The target is a glucose-6-phosphate dehydrogenase NAD-binding domain-containing protein from Oscillatoriales.

Target sequence: MAKTLILHGSSGDLSQRQILPALLILHKTGQLNSMKIIALAMEPWDTDTFASKMWEAMLAKNSVPKGYTESDWLDFVQEKVLYMNLNLEVSDEKQVA

Starting minibinder sequence: MSIEELLKKIIKNPKKVEDPSSSSKYIVYEEDKEIVKKIIEKAEKKAEELGIKGAKIIYILIDDDGVFVLVLSNNIWHVFSIDLEDQ

This is the structural model for those sequences.
């Protein structure tokens, strides 16, 4: 069975400085195994936008692990991450846009 | 212990329940049970705010830059942060 990790506040400062860099390292060292990440936050982004925004944020905060490239990051996100915007429901109940 | 080592631990042994004080170098150094209880209460309140039903706190890591909470609910791991403020 696939394991799921839900990262709350995935667009925030602690995610940028600590959690996403750690997950990237675990992925590249083969230690994530079958785990998949659901990244939750409020920004109206898709997963590709989340990836680019978080890469820029990690660079700005100097939290990119030494020796890791944008290609490493994008491969990790593509393979392991699904971003879900908590406000993205398009039902009648999602009138707060 | 780093957030990387803590994450690796939950990946390897997902059902282990431990006293949070054994998983955090700040909790270990403080040995203050009242501080640990307050942090656990904040983590429980945050889990409720996030809608994590049946949340069981497995690990709390206290670092100078943040407090990370790892919670198990319905075989799903959740990671979130809380603000630790000294009052």

All structures and outcomes below are computed by a structural model, and although plausible, none has been verified by measurement.

The first variant adds I11D, I52H and F68M to the starting design, which serves as the template, and predicted binding is greatly reduced. In the template, the binder's loop residue I11 touches target L32 and M35, I52 touches target H8, and strand residue F68 covers target L14, Q18 and I19. The variant has no reliable placement on the target. A charge among nonpolar neighbors may be costly, but the mutations cannot be judged separately.

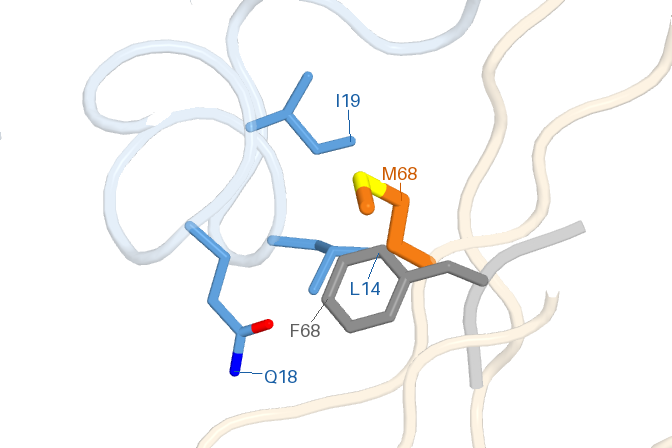
F68M beside target L14, Q18 and I19, with the old side chain gray, the new one orange and target residues blue. The close-ups each come from a single predicted structure, whose polar contacts are dashed; the text counts only contacts that most of the models share.

K8S with A43N also has a strongly negative predicted effect. Binder K8, on the first helix, lies against target L26 and hydrogen-bonds to Q31, while A43 has no lasting target contact. Serine is probably too short to replace lysine here, though the complex is too uncertain to show this.

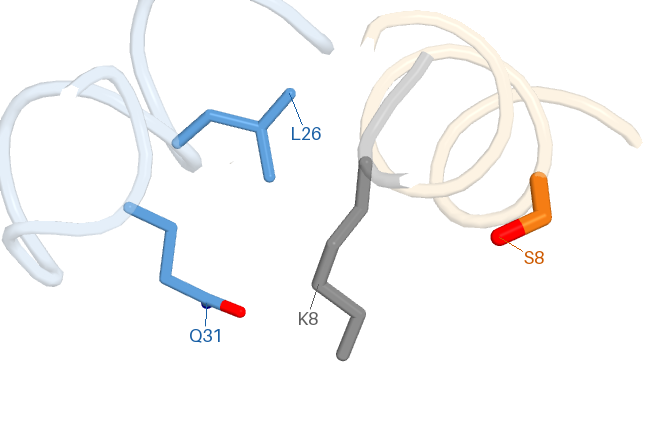
K8S with target L26 and Q31, the variant overlaid on the template's pose.

Combining L50D, I52S and W77A gives a far poorer predicted binder, with no dependable docking. Binder L50 and I52 both contact target H8. W77, on the third strand, pairs its backbone with target T4 and I6 and rests against L5. All three replacements remove nonpolar surface, a likely source of the loss.

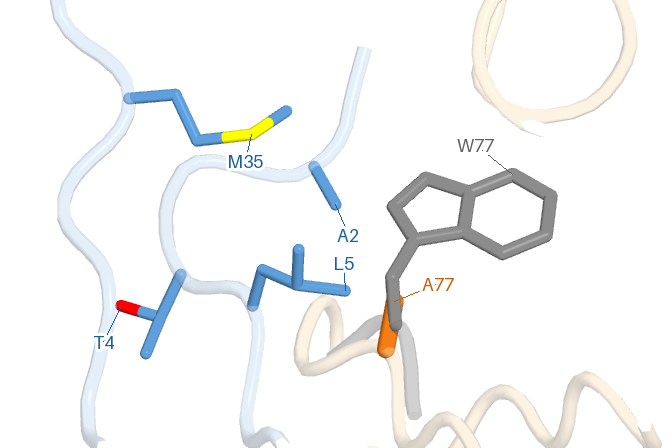
W77A near target A2, T4, L5 and M35.

A variant carrying I11L, L50R and H78V underperforms badly in silico and does not dock convincingly. Binder H78 contacts target I6 and H8 and forms a hydrogen bond to H8 that a valine side chain cannot make. Arginine at 50 adds charge beside that same histidine, while I11L alters the shape facing target L32 and M35.

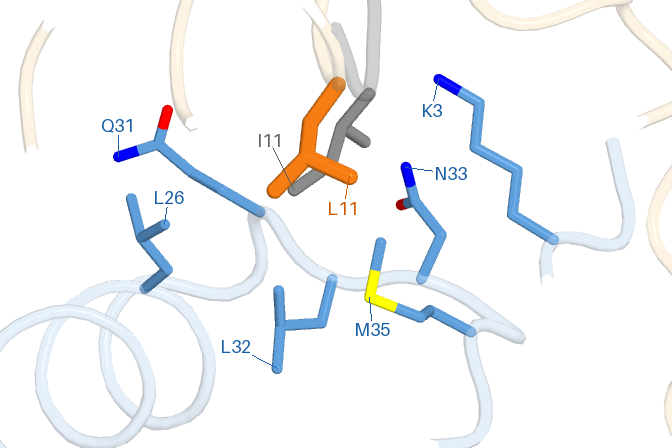
I11L among target K3, L26, Q31, L32, N33 and M35.

With E4S and S81A, predicted binding drops sharply and the pose becomes uncertain. Binder E4 lies along target helix residues A22, I25 and L26, whereas S81 only grazes target L14. Glutamate's methylene groups may supply packing that serine cannot.

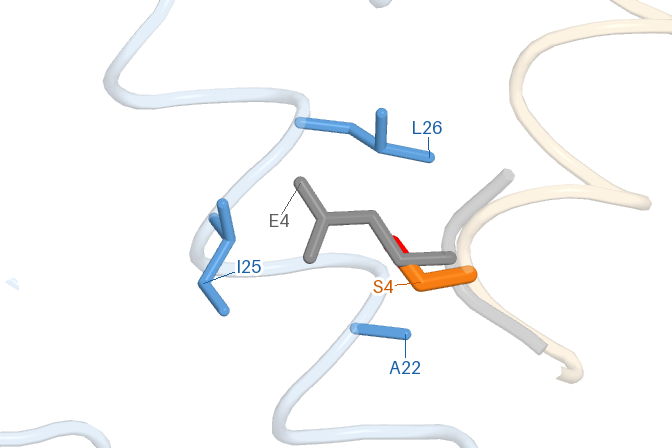
E4S opposite target A22, I25 and L26.

K8S returns alongside S81F, and the predicted effect is again strongly negative. The binder gives up the lysine that reaches target L26 and Q31 and places a large ring where serine only skims L14. No trustworthy complex emerges, and because K8S is never tested alone, its share remains unknown.

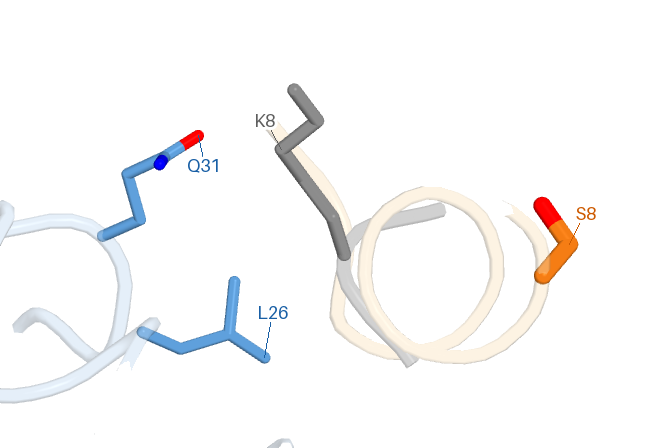
K8S superimposed on the template's pose, next to target L26 and Q31.

E4I, L7P and S81A together greatly reduce predicted binding, leaving no clear binding mode. Binder L7 sits within the first helix and touches target L23. Proline lacks a backbone NH and tends to disrupt helices, which could mask anything isoleucine at 4 offers target A22, I25 and L26.

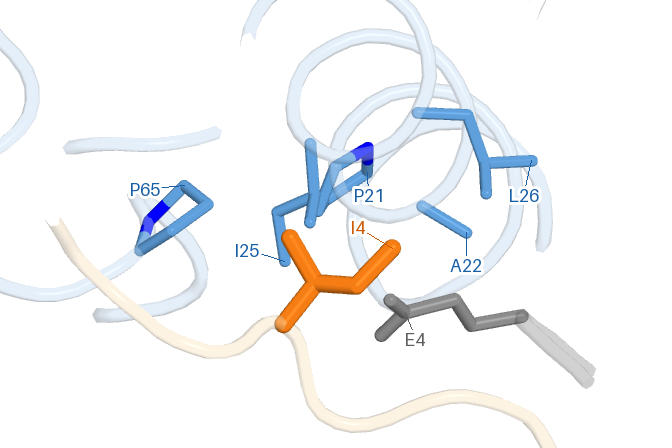
E4I overlaid on the template's pose, with target P21, A22, I25, L26 and P65.

The L7A and I76G variant is a much poorer predicted binder and cannot be placed with confidence. Alanine shortens the side chain facing target L23, and glycine removes the one lying across target T4 and I6. Glycine also favors strands less than isoleucine does, so it may loosen the binder's pairing edge.

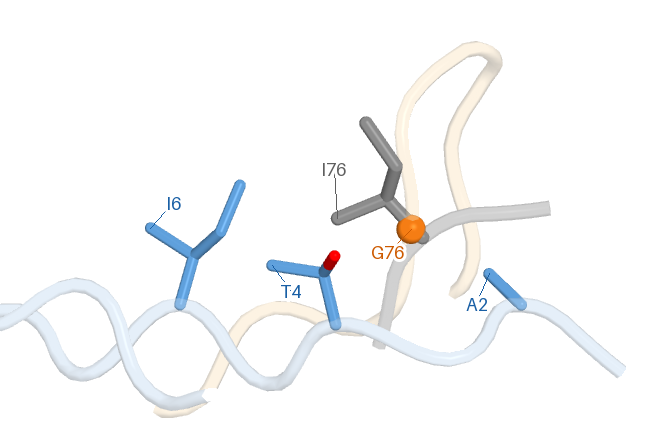
I76G beside target A2, T4 and I6.

L50I, F80M and S81A underperform the template by a wide margin in silico, again without a settled pose. Binder L50 and F80 both contact target H8. The replacements remain nonpolar, suggesting that shape matters around this histidine, although S81A could also contribute.

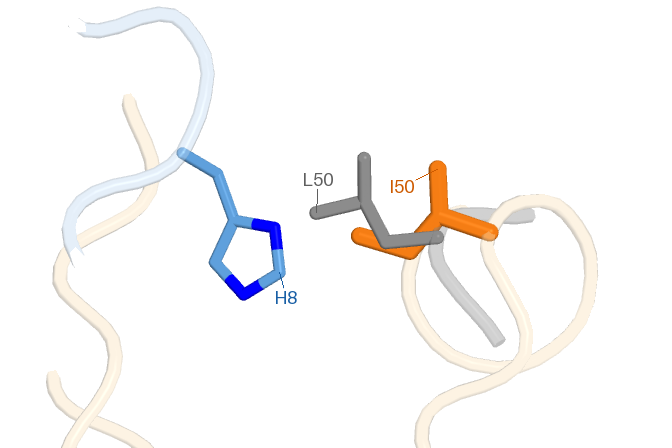
L50I and target H8, with the variant laid over the template's pose.

For V28F, A55G and F68Y, predicted binding is essentially unchanged. The binder adopts a different pose, in which F28, at a loop position previously without steady contact, meets target L82 and M84. Y68 loses phenylalanine's contacts with target L14, Q18 and I19, and position 55 stays out of the interface. The tie therefore does not show that tyrosine suits the original site, and the template is retained.

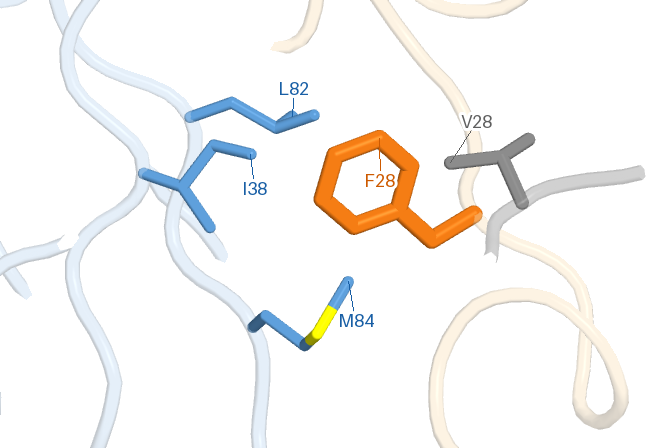
V28F near target I38, L82 and M84, with the old binder laid onto the new pose.

Introducing E4I, F68L and F80I has a large negative predicted effect, and the docking is unresolved. The binder loses the rings that face target L14, Q18 and I19 from position 68 and target H8 from position 80. Aliphatic side chains may fit these surfaces less well, and any benefit of isoleucine at 4 remains unproven.

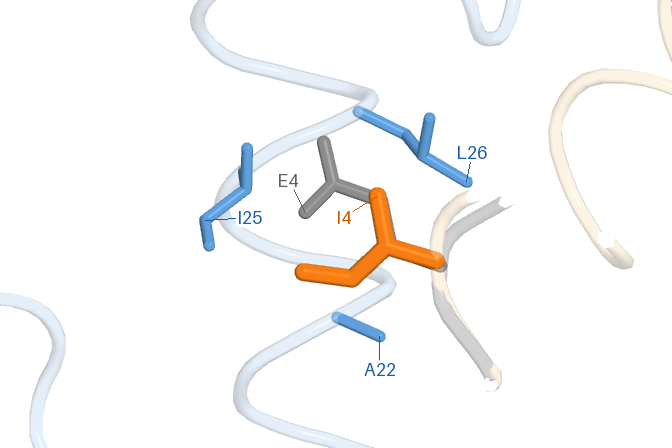
E4I facing target A22, I25 and L26.

Predicted binding falls steeply with D65V and S81W. Binder D65, in a loop, engages target R17 through packing, a backbone hydrogen bond and a salt bridge. Valine cannot pair with that charge, and tryptophan may crowd target L14, but no credible pose distinguishes these explanations.

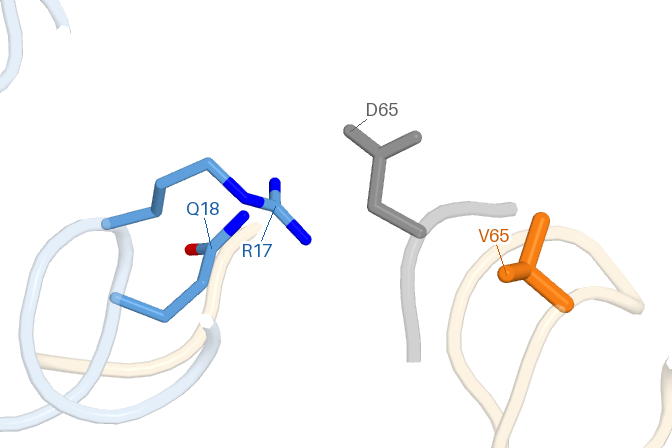
D65V superimposed on the template's pose, near target R17 and Q18.

K8E, S73A and D83S yield a far poorer predicted binder of uncertain orientation. Of these binder positions, only 8 has steady target contacts, with L26 and Q31. Glutamate shortens that side chain and reverses its charge, though the other mutations could act through the binder's own fold.

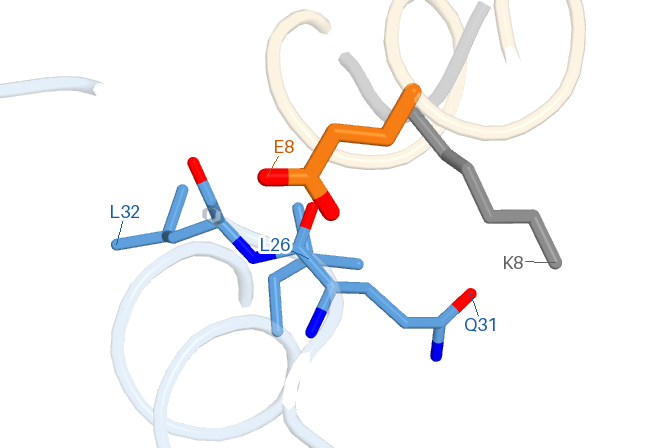
K8E overlaid on the template's pose, with target L26, Q31 and L32.

With I58L and V79I, predicted binding is improved. Binder I79 keeps valine's backbone hydrogen bonds to target I6 and H8 and its contacts with L5 and L7, and now also reaches I19. Isoleucine preserves the beta branching that suits a strand, and its extra carbon plausibly fills space between the target's strand and helix. Position 58 makes no steady target contact either way, but an internal effect cannot be excluded. Both mutations enter the template.

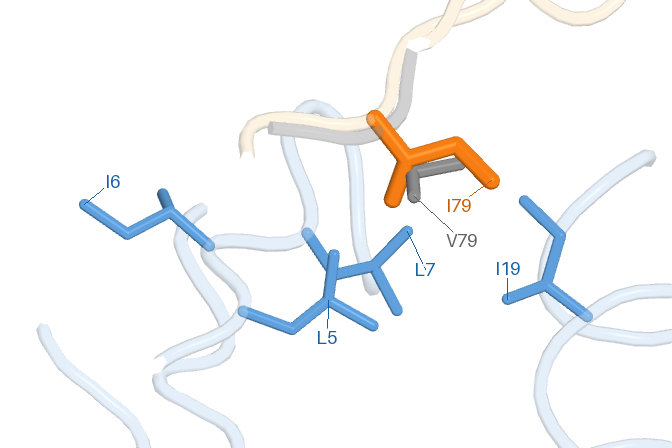
V79I among target L5, I6, L7 and I19.

Adding I52L and G66K to this template greatly reduces predicted binding. Binder L52 no longer holds target H8, and K66 only brushes target D13 and R17, where glycine had skimmed L14. The pose shifts: binder M1 and K9 gain target L26, but I3 leaves target Q18 and E4 leaves target I25 and L26. Lysine's bulk, or its charge near R17, may contribute to the displacement.

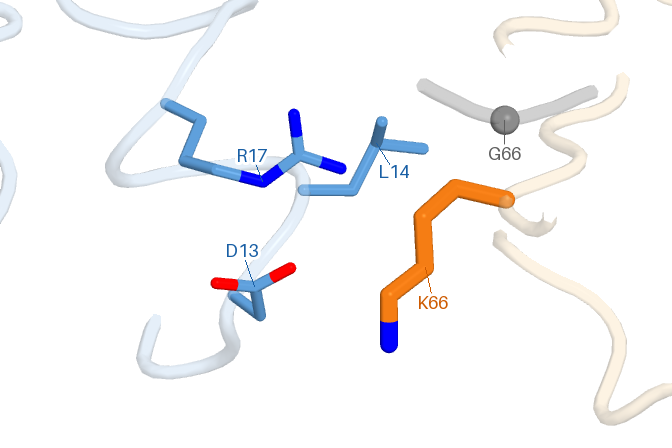
G66K near target D13, L14 and R17.

The pair L7N and L50A has a strongly negative predicted effect, with no reliable pose. Asparagine brings a polar group to the position facing target L23, and alanine trims the side chain beside target H8. Weaker packing at these separate sites is a reasonable explanation.

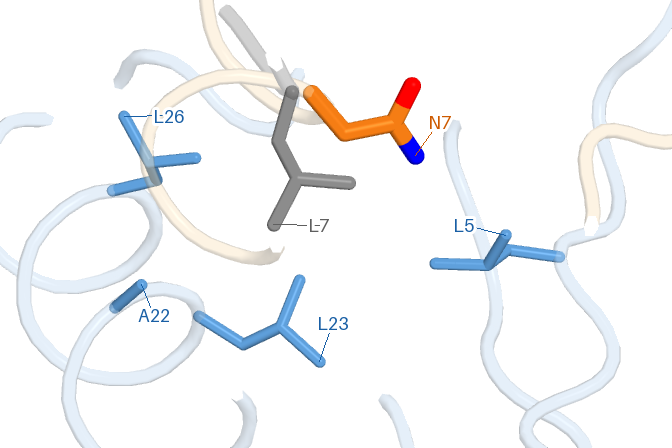
L7N laid over the template's pose, with target L5, A22, L23 and L26.

The D63T and W77S variant heavily underperforms in silico. Binder S77 retains backbone bonding to target I6 but loses it to T4, along with tryptophan's contact with L5. Binder I76 also parts from target T4, binder E4 leaves target I25, and T63 loses aspartate's slight contact with target Q18. As with W77A, the result suggests that a large side chain at 77 helps secure this end of the strand pairing.

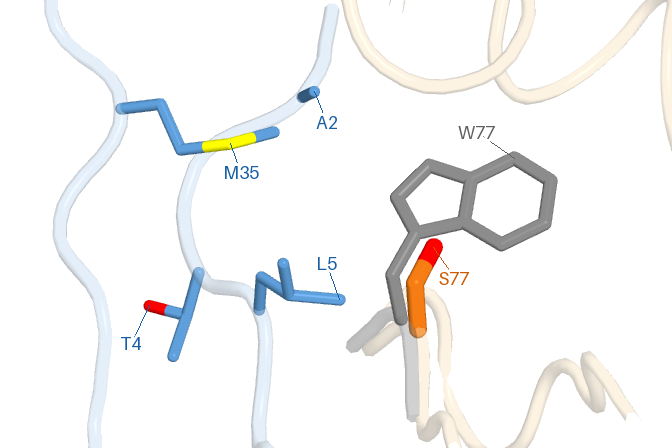
W77S beside target A2, T4, L5 and M35.

I79W with S81H makes a much poorer predicted binder, whose placement is unclear. Binder I79 fits among target L5, L7 and I19, and tryptophan may be too large for that space. Histidine also adds bulk near target L14, so the cause is not isolated.

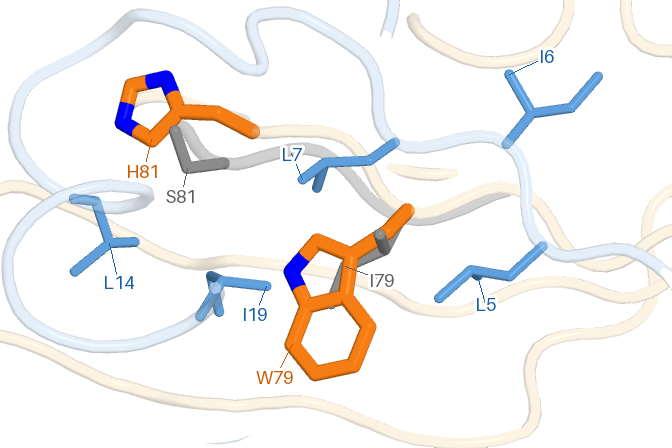
I79W and S81H with target L5, I6, L7, L14 and I19.

The variant with I3L, I10T and W77Y outperforms the template in silico. Binder Y77 preserves backbone pairing with target T4 and I6 and contact with L5, while adding target M1, A2 and M35. The pose shifts, bringing binder L3 to target L5 instead of Q18, and the previously unengaged position 10 to target A22, I25 and L26. Binder L6 gains target L26 and Q31, and I11 gains target A22, while E4 leaves target I25 and L26, and L7 leaves target L23. The repacked helix and the tyrosine may both help, and all three mutations are kept.

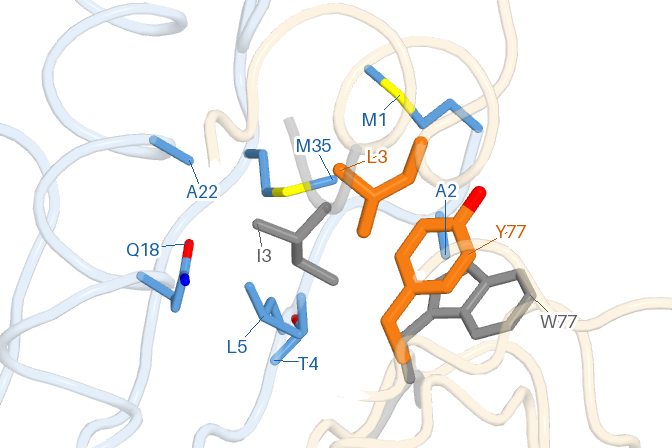
W77Y and I3L with target M1, A2, T4, L5, Q18, A22 and M35.

This last variant is the best overall, a far better predicted binder than the start, with a confidently modelled interface. It carries I3L, I10T, I58L, W77Y and V79I.

Final sequence: MSLEELLKKTIKNPKKVEDPSSSSKYIVYEEDKEIVKKIIEKAEKKAEELGIKGAKILYILIDDDGVFVLVLSNNIYHIFSIDLEDQ

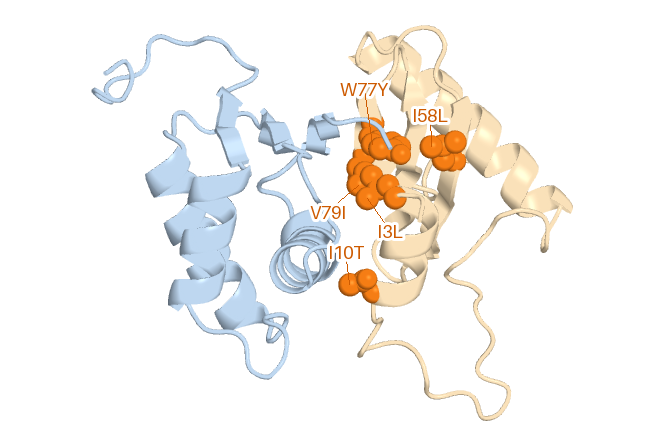
The final complex, with the target pale blue, the binder pale orange and side chains that differ from the start as orange spheres.

The predictions favor a binder whose strand at 76–80 pairs with target T4–H8. They favor isoleucine at 76, an aromatic residue at 77, and isoleucine at 79 to reach target L5, L7 and I19. Binder L50, I52, H78 and F80 surround target H8, with H78 supplying a hydrogen bond, and F68 covers target L14 and I19. On the first helix and following loop, largely nonpolar surfaces from binder L3, L6, T10 and I11 suit target L5, A22, I25 and L26. Acidic side chains at binder 63 and 65 form salt bridges with target R17, although D65 also lies near the like charge of target D13, as binder K15 does with R17.

The predictions disfavor small residues at 76 or 77, tryptophan at 79, bulk at 81, lysine at 66, proline in the first helix, and even conservative swaps around target H8. Each of these cautions comes from combined mutations, so none establishes the effect of one residue alone.